# Antibody Fv replacements against the DNA mimic protein DMP19

The target is a DMP19 C-terminal domain-containing protein from Bacteroidota, possibly a single domain of it.

Target sequence: MGIFDLFKKKIEPKIAEKQIVEKEPYEKIMEIDERLNKISDYGNNLSTLNTSQQVVLIIENLEREINNGGFNLFYSNSSGNHAHITVEYLKKIGADKTAELVEKANLEWPNNNVPKDRTERQAILKKIEHKADQVWEDCGQLFYKYEDDIPYLLMKFVNANRTDFE

Starting Fv, numbered sequentially along each chain: VH: QVQLQESGPGLVKPSQTLSLTCTVSAYSIYDDATWNWIRQHPGKGLEWIGYIDELGSTKYNPSLKSRVTISRDTSKNQFSLKLSSVTAADTAVYYCARDDALKNDTSWGQGTTLTVSS VL: DIQMTQSPSSLSASVGDRVTITCRASQNIGYWLAWYQQKPGKVPKPLIYSTLFLRSGVPSRFSGSGSGTDFTLTISSLQPEDVATYFCHQYGGRNWTFGAGTKLELK

Predicted starting complex, target first:
């Protein structure tokens, strides 16, 4: 069972595969993300997506919101419905440094619980944001350094799960 | 389709406070968007000033932060910009804009010219 | 702040020419870049979002490419109505910043 995989792994040229993946990640990820957003109504209906597709969509929604307005905006908008599973999905693609940032930001919420209901989440957010703002700003500044190469990690994940994106 | 319209005094004297209002129609400012102010200096590029979000939280360009206040009046579907201690360098066309990052949807107002002159 | 270096600052081209305008970001911004068209006396009009995707109603002769720090707007066959100033806009971190613009004129 594993022996054939080992022989195939040794035979395949890694340099060519890496170059193809590195050339494709940025553009291909954005094409996949655009398609997934349209079929899921921008994340409002995740049941239209398989788990691999949800990984891509949820991580890209995190990126859009953090880049646009930091963790405060991420929690205020519908992206915050998925705050805890976002940590799991970042770990799933190997974005462990970024997962730690999101996990640290989530810990500012009472009982480490970011409500999935947006109205409840926004009410609590108003109560805690003054005390949490410094932690969230610090996490955002580290996020903007992109120590995890998220486009590359996402494309590696897509290539490992190709049939889920066809 | 959301529509945005800037309004303001057109002319402000140095050291005074610039005050602009953006009136939003066909849309409530209670949605998931950020409500932005951007300016364009004569013959130059664009400079982002800041935004206010649905909860009333603000984020400002660090270069302007000490002089900027963005606020909203939800009863009038308006958001406003105040820029204090203006100089001739603040002369620009000022735009308001709605941005929804999740939907990649950005809409701009028509712009209003603001001149700082003695 | 992320500096956007846009080039060229101006160019002249003939109808039917292929036109290329570039923006370079001072740090990696992924694919979080938009292109705007601004005609004299008019508001900037969004053309392209997320590096690649045309806004509704934008002619297919416009295209975007790039990622990370280097981005390109291409007009495959210039038309007279494309005379305008073009700006890139980064939204890949911190505050929004814009390129200084490229003024495109007919020869």

All structures and binding outcomes here are computer predictions, not measurements.

## Heavy-chain T34D/L102A and light-chain G93F

This candidate is modeled to impair binding severely relative to the starting design. Originally, heavy-chain T34 rests on target L73, heavy-chain L102 lies against target N61 and E65, and light-chain G93 grazes target N67 and Y144. The candidate has no reliable docked arrangement, so its contacts cannot explain the loss.

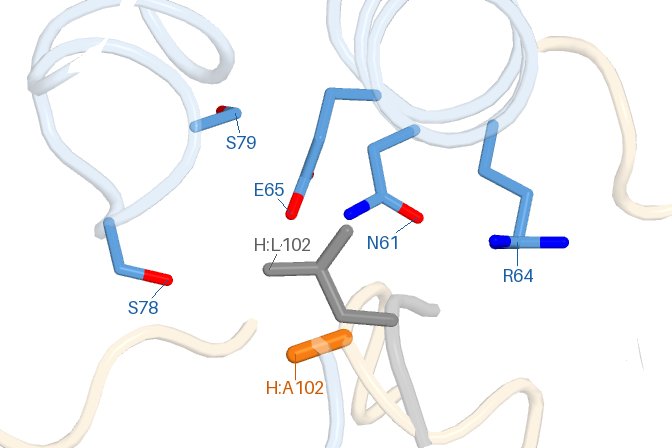
Heavy-chain L102A, overlaid on the earlier design's pose near target N61, R64 and E65, with the old side chain gray, the new one orange and target residues blue. Here and below, any dashes link polar atoms that lie close in one sampled model; the text follows the consensus of the predictions, so the two can differ.

## Light-chain L33F

The predicted binding verdict for L33F: improved. Neither side chain holds a steady target contact, but heavy-chain A101 gains packing on target R64, and heavy-chain L102 moves from target N61 and E65 to Y42. The larger ring may act indirectly by repositioning nearby loops. This candidate becomes the working design.

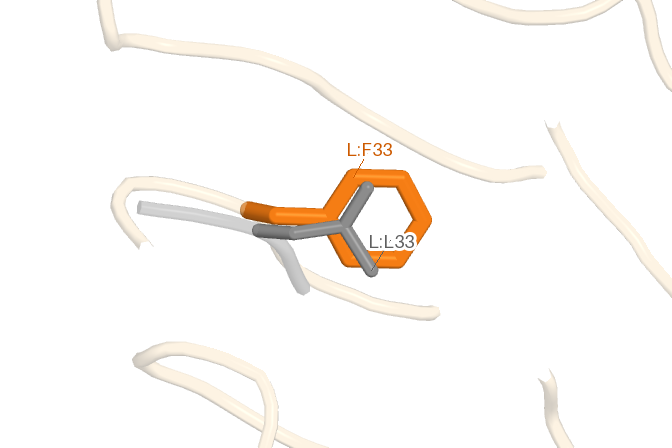
Light-chain L33F, with no target residue close enough to draw.

## Heavy-chain D31K/Y51Q and light-chain F53Y

Predicted binding for this variant is far weaker than for the working design. Heavy-chain K31 gains a backbone hydrogen bond to target R118, while heavy-chain Q51 loses the tyrosine's packing on target G69. Light-chain Y53 keeps target M30 and E31 and bonds to the E31 backbone, but leaves E34. Light-chain W96 loses its bond to target N68. No single replacement can be blamed.

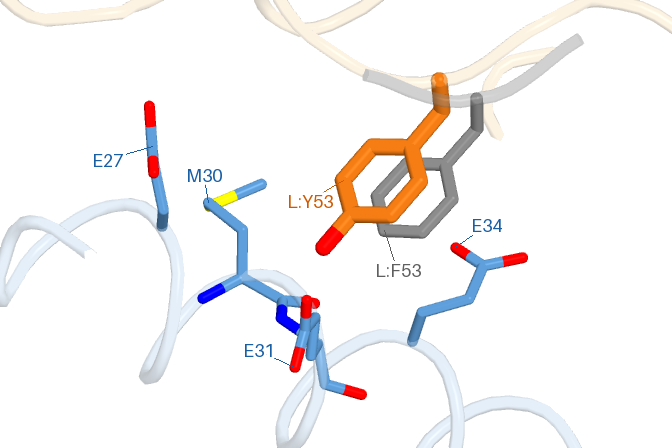
Light-chain F53Y beside target M30, E31 and E34.

## Heavy-chain E54N/N104R and light-chain R94G

Computed against the working design, these replacements are positive for binding. Heavy-chain position 54 has no steady contact either way, and heavy-chain R104 lands near the like-charged target R64. Light-chain G94 keeps the backbone hydrogen bond with target N67 but gives up packing on G69 and Y144 and a salt bridge to E137. These contacts do not explain the gain. All three replacements are carried forward.

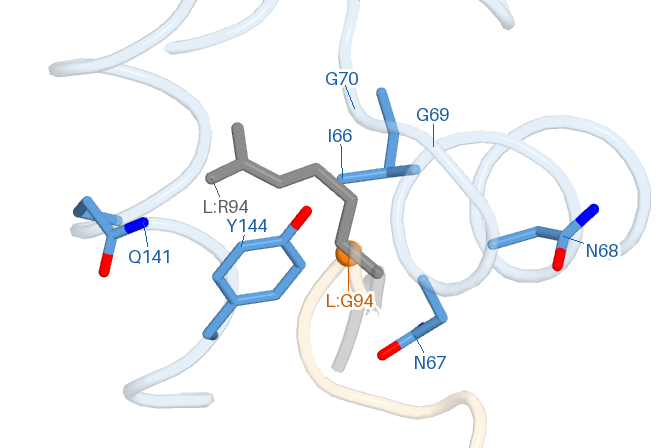
Light-chain R94G near target N67, G69 and Y144.

## Heavy-chain R104Q

Modeled here is R104Q, which appears to impair binding. Glutamine removes the like-charge pairing with target R64 and packs against it, while heavy-chain A101 and L102 shift from R64 to target N68 and N61, respectively. That rearrangement may cost more than the charge relief returns. R104 stays.

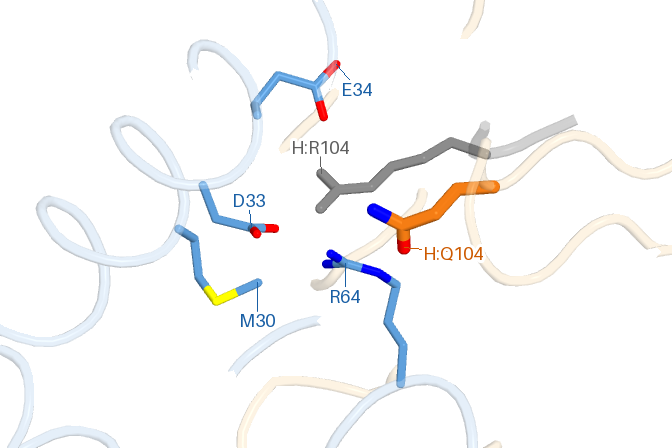
Heavy-chain R104Q near target E34 and R64.

## Light-chain Y91H/G93Y

The predicted verdict on binding for Y91H/G93Y: worsened. Both positions previously only brush the target. Now H91 hydrogen-bonds to target N68, and Y93 makes a backbone bond with target N67 and packs on Y144. However, heavy-chain D31 and D53 lose bonds to target R118 and S76, respectively, which may offset the local gains.

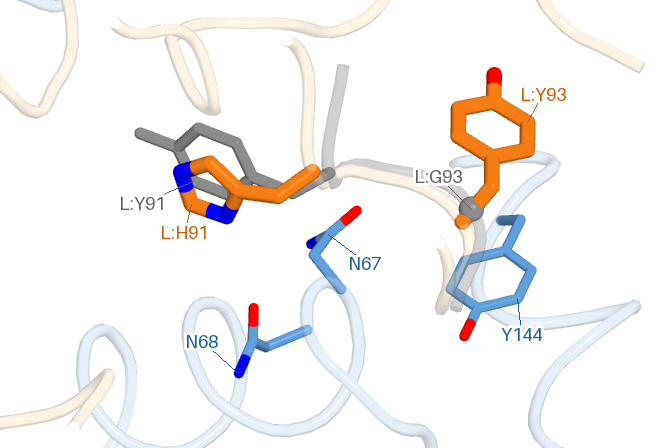
Light-chain Y91H/G93Y beside target N67, N68 and Y144.

## Heavy-chain K59N

Predicted binding strength for K59N is about level with the working design. The lysine only skims target G69, G70 and Y144, and asparagine skims G69, so little seems at stake locally. The replacement is not kept.

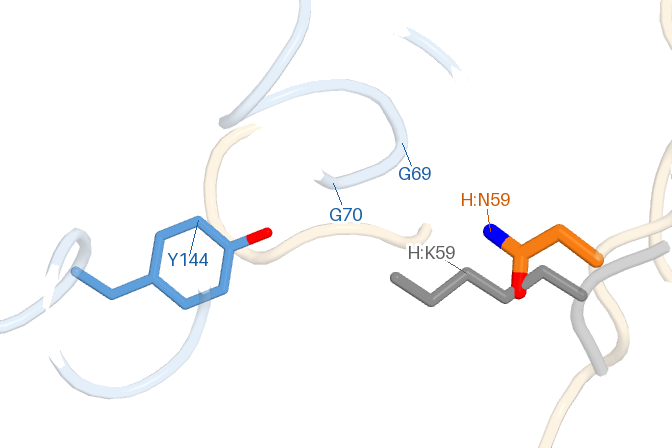
Heavy-chain K59N near target G69, G70 and Y144.

## Heavy-chain Y30F and light-chain Y31T/G94N

Against the working design, the computed outcome is strongly negative for binding. Heavy-chain F30 loses the backbone bond to target R118. Light-chain T31 still touches target Y26 and M30 but drops the tyrosine's hydrogen bonds to E60 and E63, perhaps being too short to reach them. Light-chain N94 keeps the bond with target N67 and adds packing on G69. The lost polar contacts plausibly contribute.

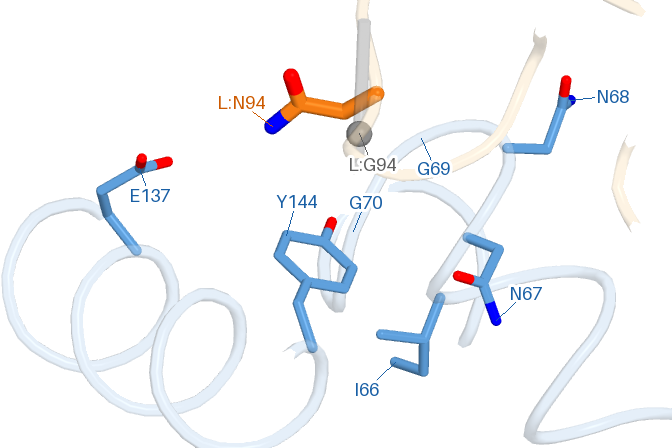
Light-chain G94N near target N67 and G69.

## Light-chain S50V/Y91W

In the model, S50V/Y91W appears to leave binding essentially unaffected. The larger side chains turn glancing contacts into packing, V50 on target M30 and W91 on target N68. Light-chain W96 loses its bond to N68 and heavy-chain D53 its bond to target S76, so gains and losses may cancel. Neither replacement is kept.

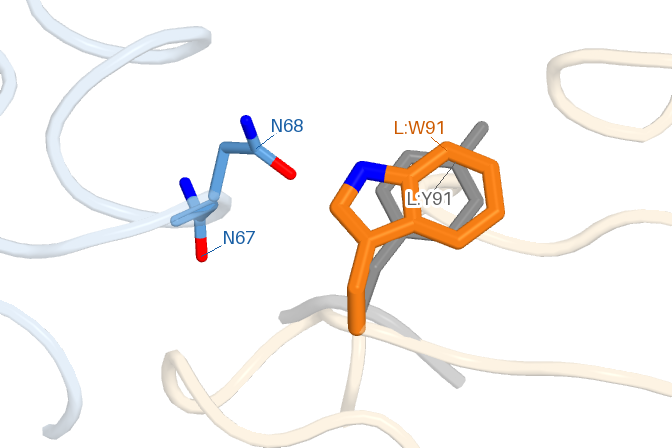
Light-chain Y91W beside target N67 and N68.

## Heavy-chain A101Y/K103Y

The binding prediction for A101Y/K103Y: worsened. Where alanine touches only target R64, Y101 also covers E65, N68 and L73 and hydrogen-bonds to E65 and N77. Y103 packs on target Y42, as the lysine does. Heavy-chain D53 loses its bond to target S76, but the contacts offer no clear explanation. The pair is dropped.

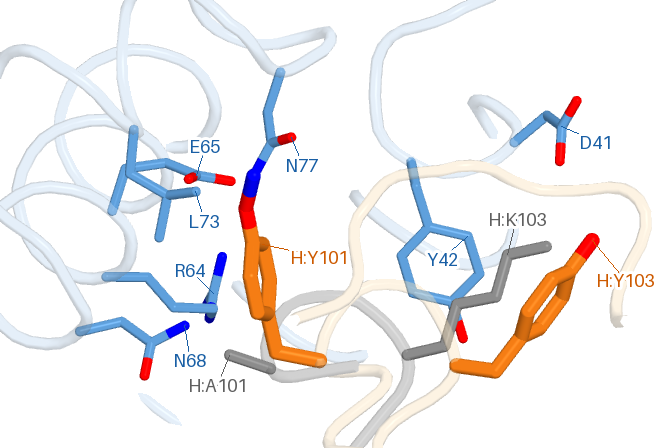
Heavy-chain A101Y/K103Y among target Y42, R64, E65, N68, L73 and N77.

## Heavy-chain D32L/L102R

Modeled binding for D32L/L102R is far below that of the working design. D32, though near the like-charged target E65, forms a salt bridge with target R118 and hydrogen bonds to S78, whereas leucine merely packs on R118. R102 keeps target Y42 and bonds to its backbone and to S78, but leaves R64. Losing the aspartate's polar network is a plausible cause, though it is not isolated.

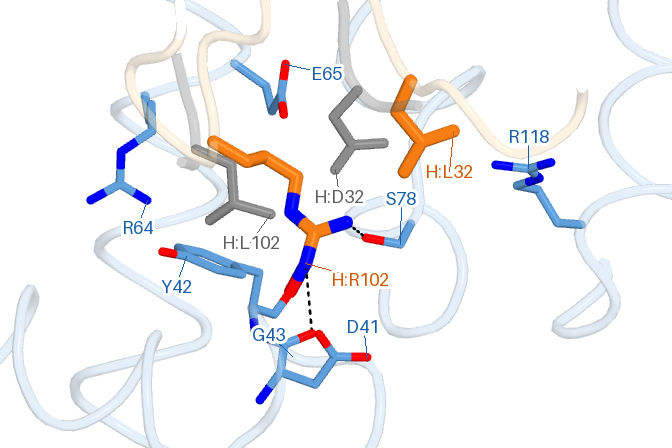
Heavy-chain D32L/L102R near target Y42, R64, S78 and R118.

## Heavy-chain S57E

Computed against the working design, S57E is strongly negative for binding. This CDR-H2 serine hydrogen-bonds to target N72 and E129. Glutamate loses those bonds and presses its negative charge against E129, so repulsion probably compounds the loss. S57 stays.

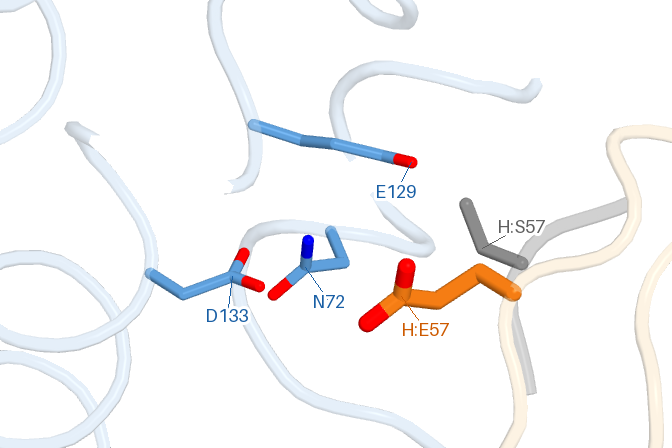
Heavy-chain S57E beside target N72, E129 and D133.

## Light-chain W32F

The replacement modeled here, W32F, appears to weaken binding. Both rings pack on target E63, R64 and N67, but the smaller phenylalanine presumably covers them less fully. Heavy-chain contacts with target R64, S76 and R118 also lapse. W32 stays.

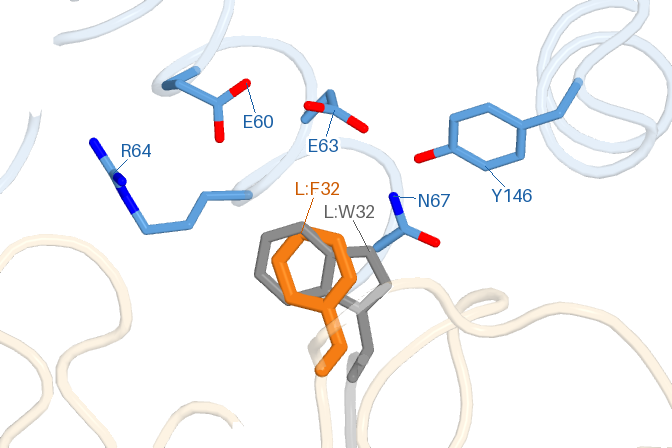
Light-chain W32F against target E63, R64 and N67.

## Light-chain G30Q/Y31K

The predicted binding verdict for G30Q/Y31K: improved. Q30 reaches target Y146, where glycine has no steady contact. K31 keeps packing on target Y26 and trades the tyrosine's M30 contact and hydrogen bonds to E60 and E63 for a salt bridge with E60. A long cation should suit this acidic patch, though either replacement could drive the gain. Both enter the working design.

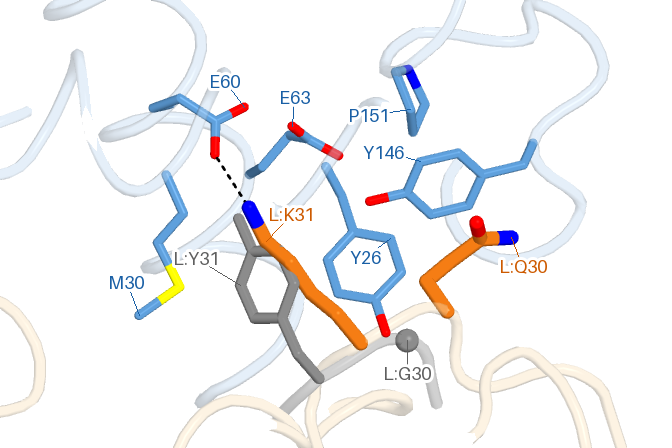
Light-chain G30Q/Y31K near target Y26, E60, E63 and Y146.

## Heavy-chain L102I and light-chain W32F

Predicted binding for this variant is lower than for the working design. Heavy-chain I102 keeps target Y42 but exchanges R64 for N61 and E65. Light-chain F32 retains the tryptophan's partners, target E63, R64 and N67. Since W32F alone scores as weaker in the earlier background, the isoleucine need not be responsible. Neither is kept.

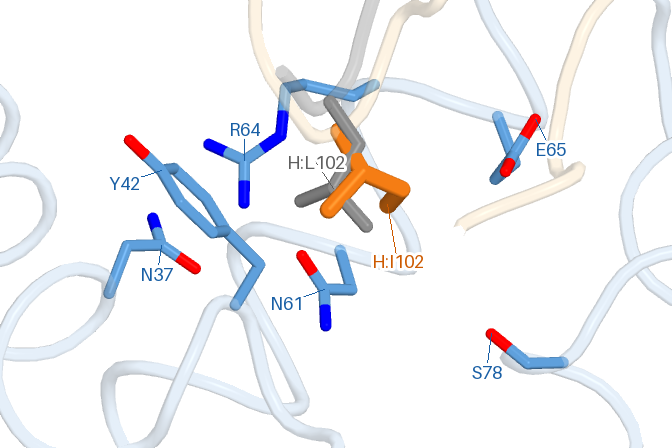
Heavy-chain L102I near target Y42, N61, R64 and E65.

## Light-chain W32F

Computed alone in the current working design, W32F is negative for binding. The ring still meets target E63, R64 and N67, while heavy-chain R104 loses the salt bridge it makes with target E34 in this background. The repeated loss supports a preference for tryptophan's broader surface.

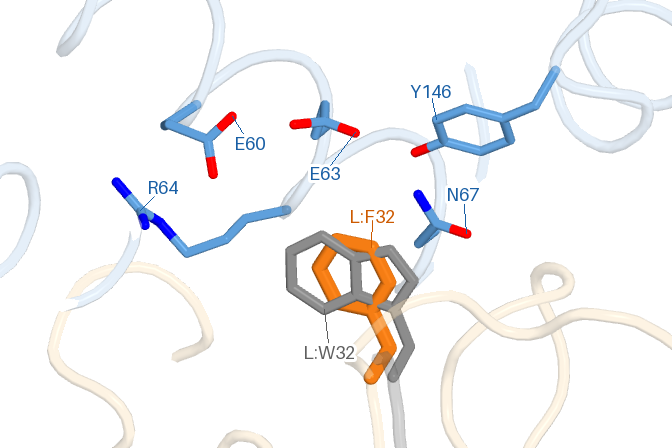
Light-chain W32F near target E60, E63, R64 and N67.

## Heavy-chain L102W/R104I and light-chain G93S

As modeled, this combination appears to leave binding about unchanged. Heavy-chain W102 extends the leucine's packing on target Y42 and R64 to N37, L57 and N61. Heavy-chain I104 has no steady contact, shedding both the salt bridge to target E34 and a like-charge approach to K38. Light-chain S93 adds a backbone bond with target N67. These effects may balance, and none of the replacements is kept.

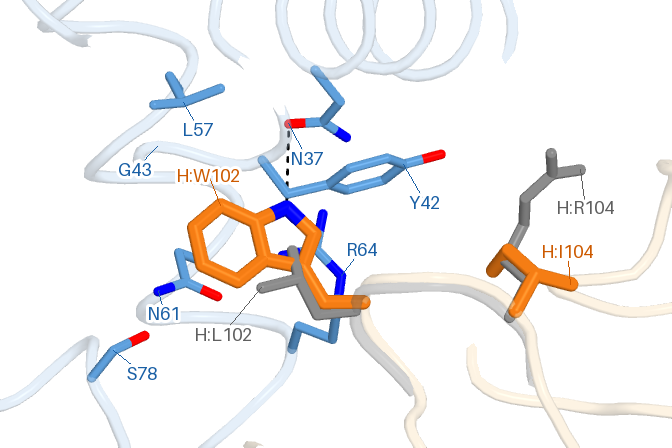
Heavy-chain L102W/R104I near target N37, Y42, L57, N61 and R64.

## Final design and target preferences

The best design carries heavy-chain E54N/N104R and light-chain G30Q/Y31K/L33F/R94G. It has a confidently modeled interface and is predicted to bind far better than the starting Fv.

Final sequence: VH: QVQLQESGPGLVKPSQTLSLTCTVSAYSIYDDATWNWIRQHPGKGLEWIGYIDNLGSTKYNPSLKSRVTISRDTSKNQFSLKLSSVTAADTAVYYCARDDALKRDTSWGQGTTLTVSS VL: DIQMTQSPSSLSASVGDRVTITCRASQNIQKWFAWYQQKPGKVPKPLIYSTLFLRSGVPSRFSGSGSGTDFTLTISSLQPEDVATYFCHQYGGGNWTFGAGTKLELK

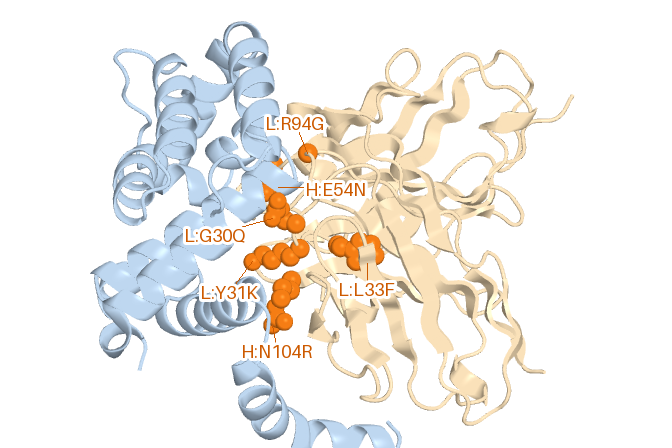
The final complex, with the target pale blue, the binder pale orange and side chains that differ from the start as orange spheres.

On the heavy chain, the predictions favor a small hydrogen-bonding serine at 57 facing target E129, and arginine over glutamine at 104 near target E34. Aspartate at 32, pairing with target R118 and S78, also looks important, although it is never replaced alone. Heavy-chain T34 and L55 supply packing on target L73 and L125, and A101, L102 and K103 cover the region around target Y42 and R64.

On the light chain, they favor tryptophan at 32 over target E63, R64 and N67, with phenylalanine beside it at 33. Glutamine at 30 and lysine at 31 are favored as a pair, reaching target Y146 and E60. Light-chain L52 and F53 lie along the target helix from Y26 to E31, while G94 and W96 hydrogen-bond to target N67 and N68.

The predictions argue against placing an acid opposite target E129, shrinking light-chain W32, or stripping polar contacts from target R118 and E60. Extra aromatic bulk in the CDR3 loops brings no predicted gain in the combinations tried, even where it adds contacts.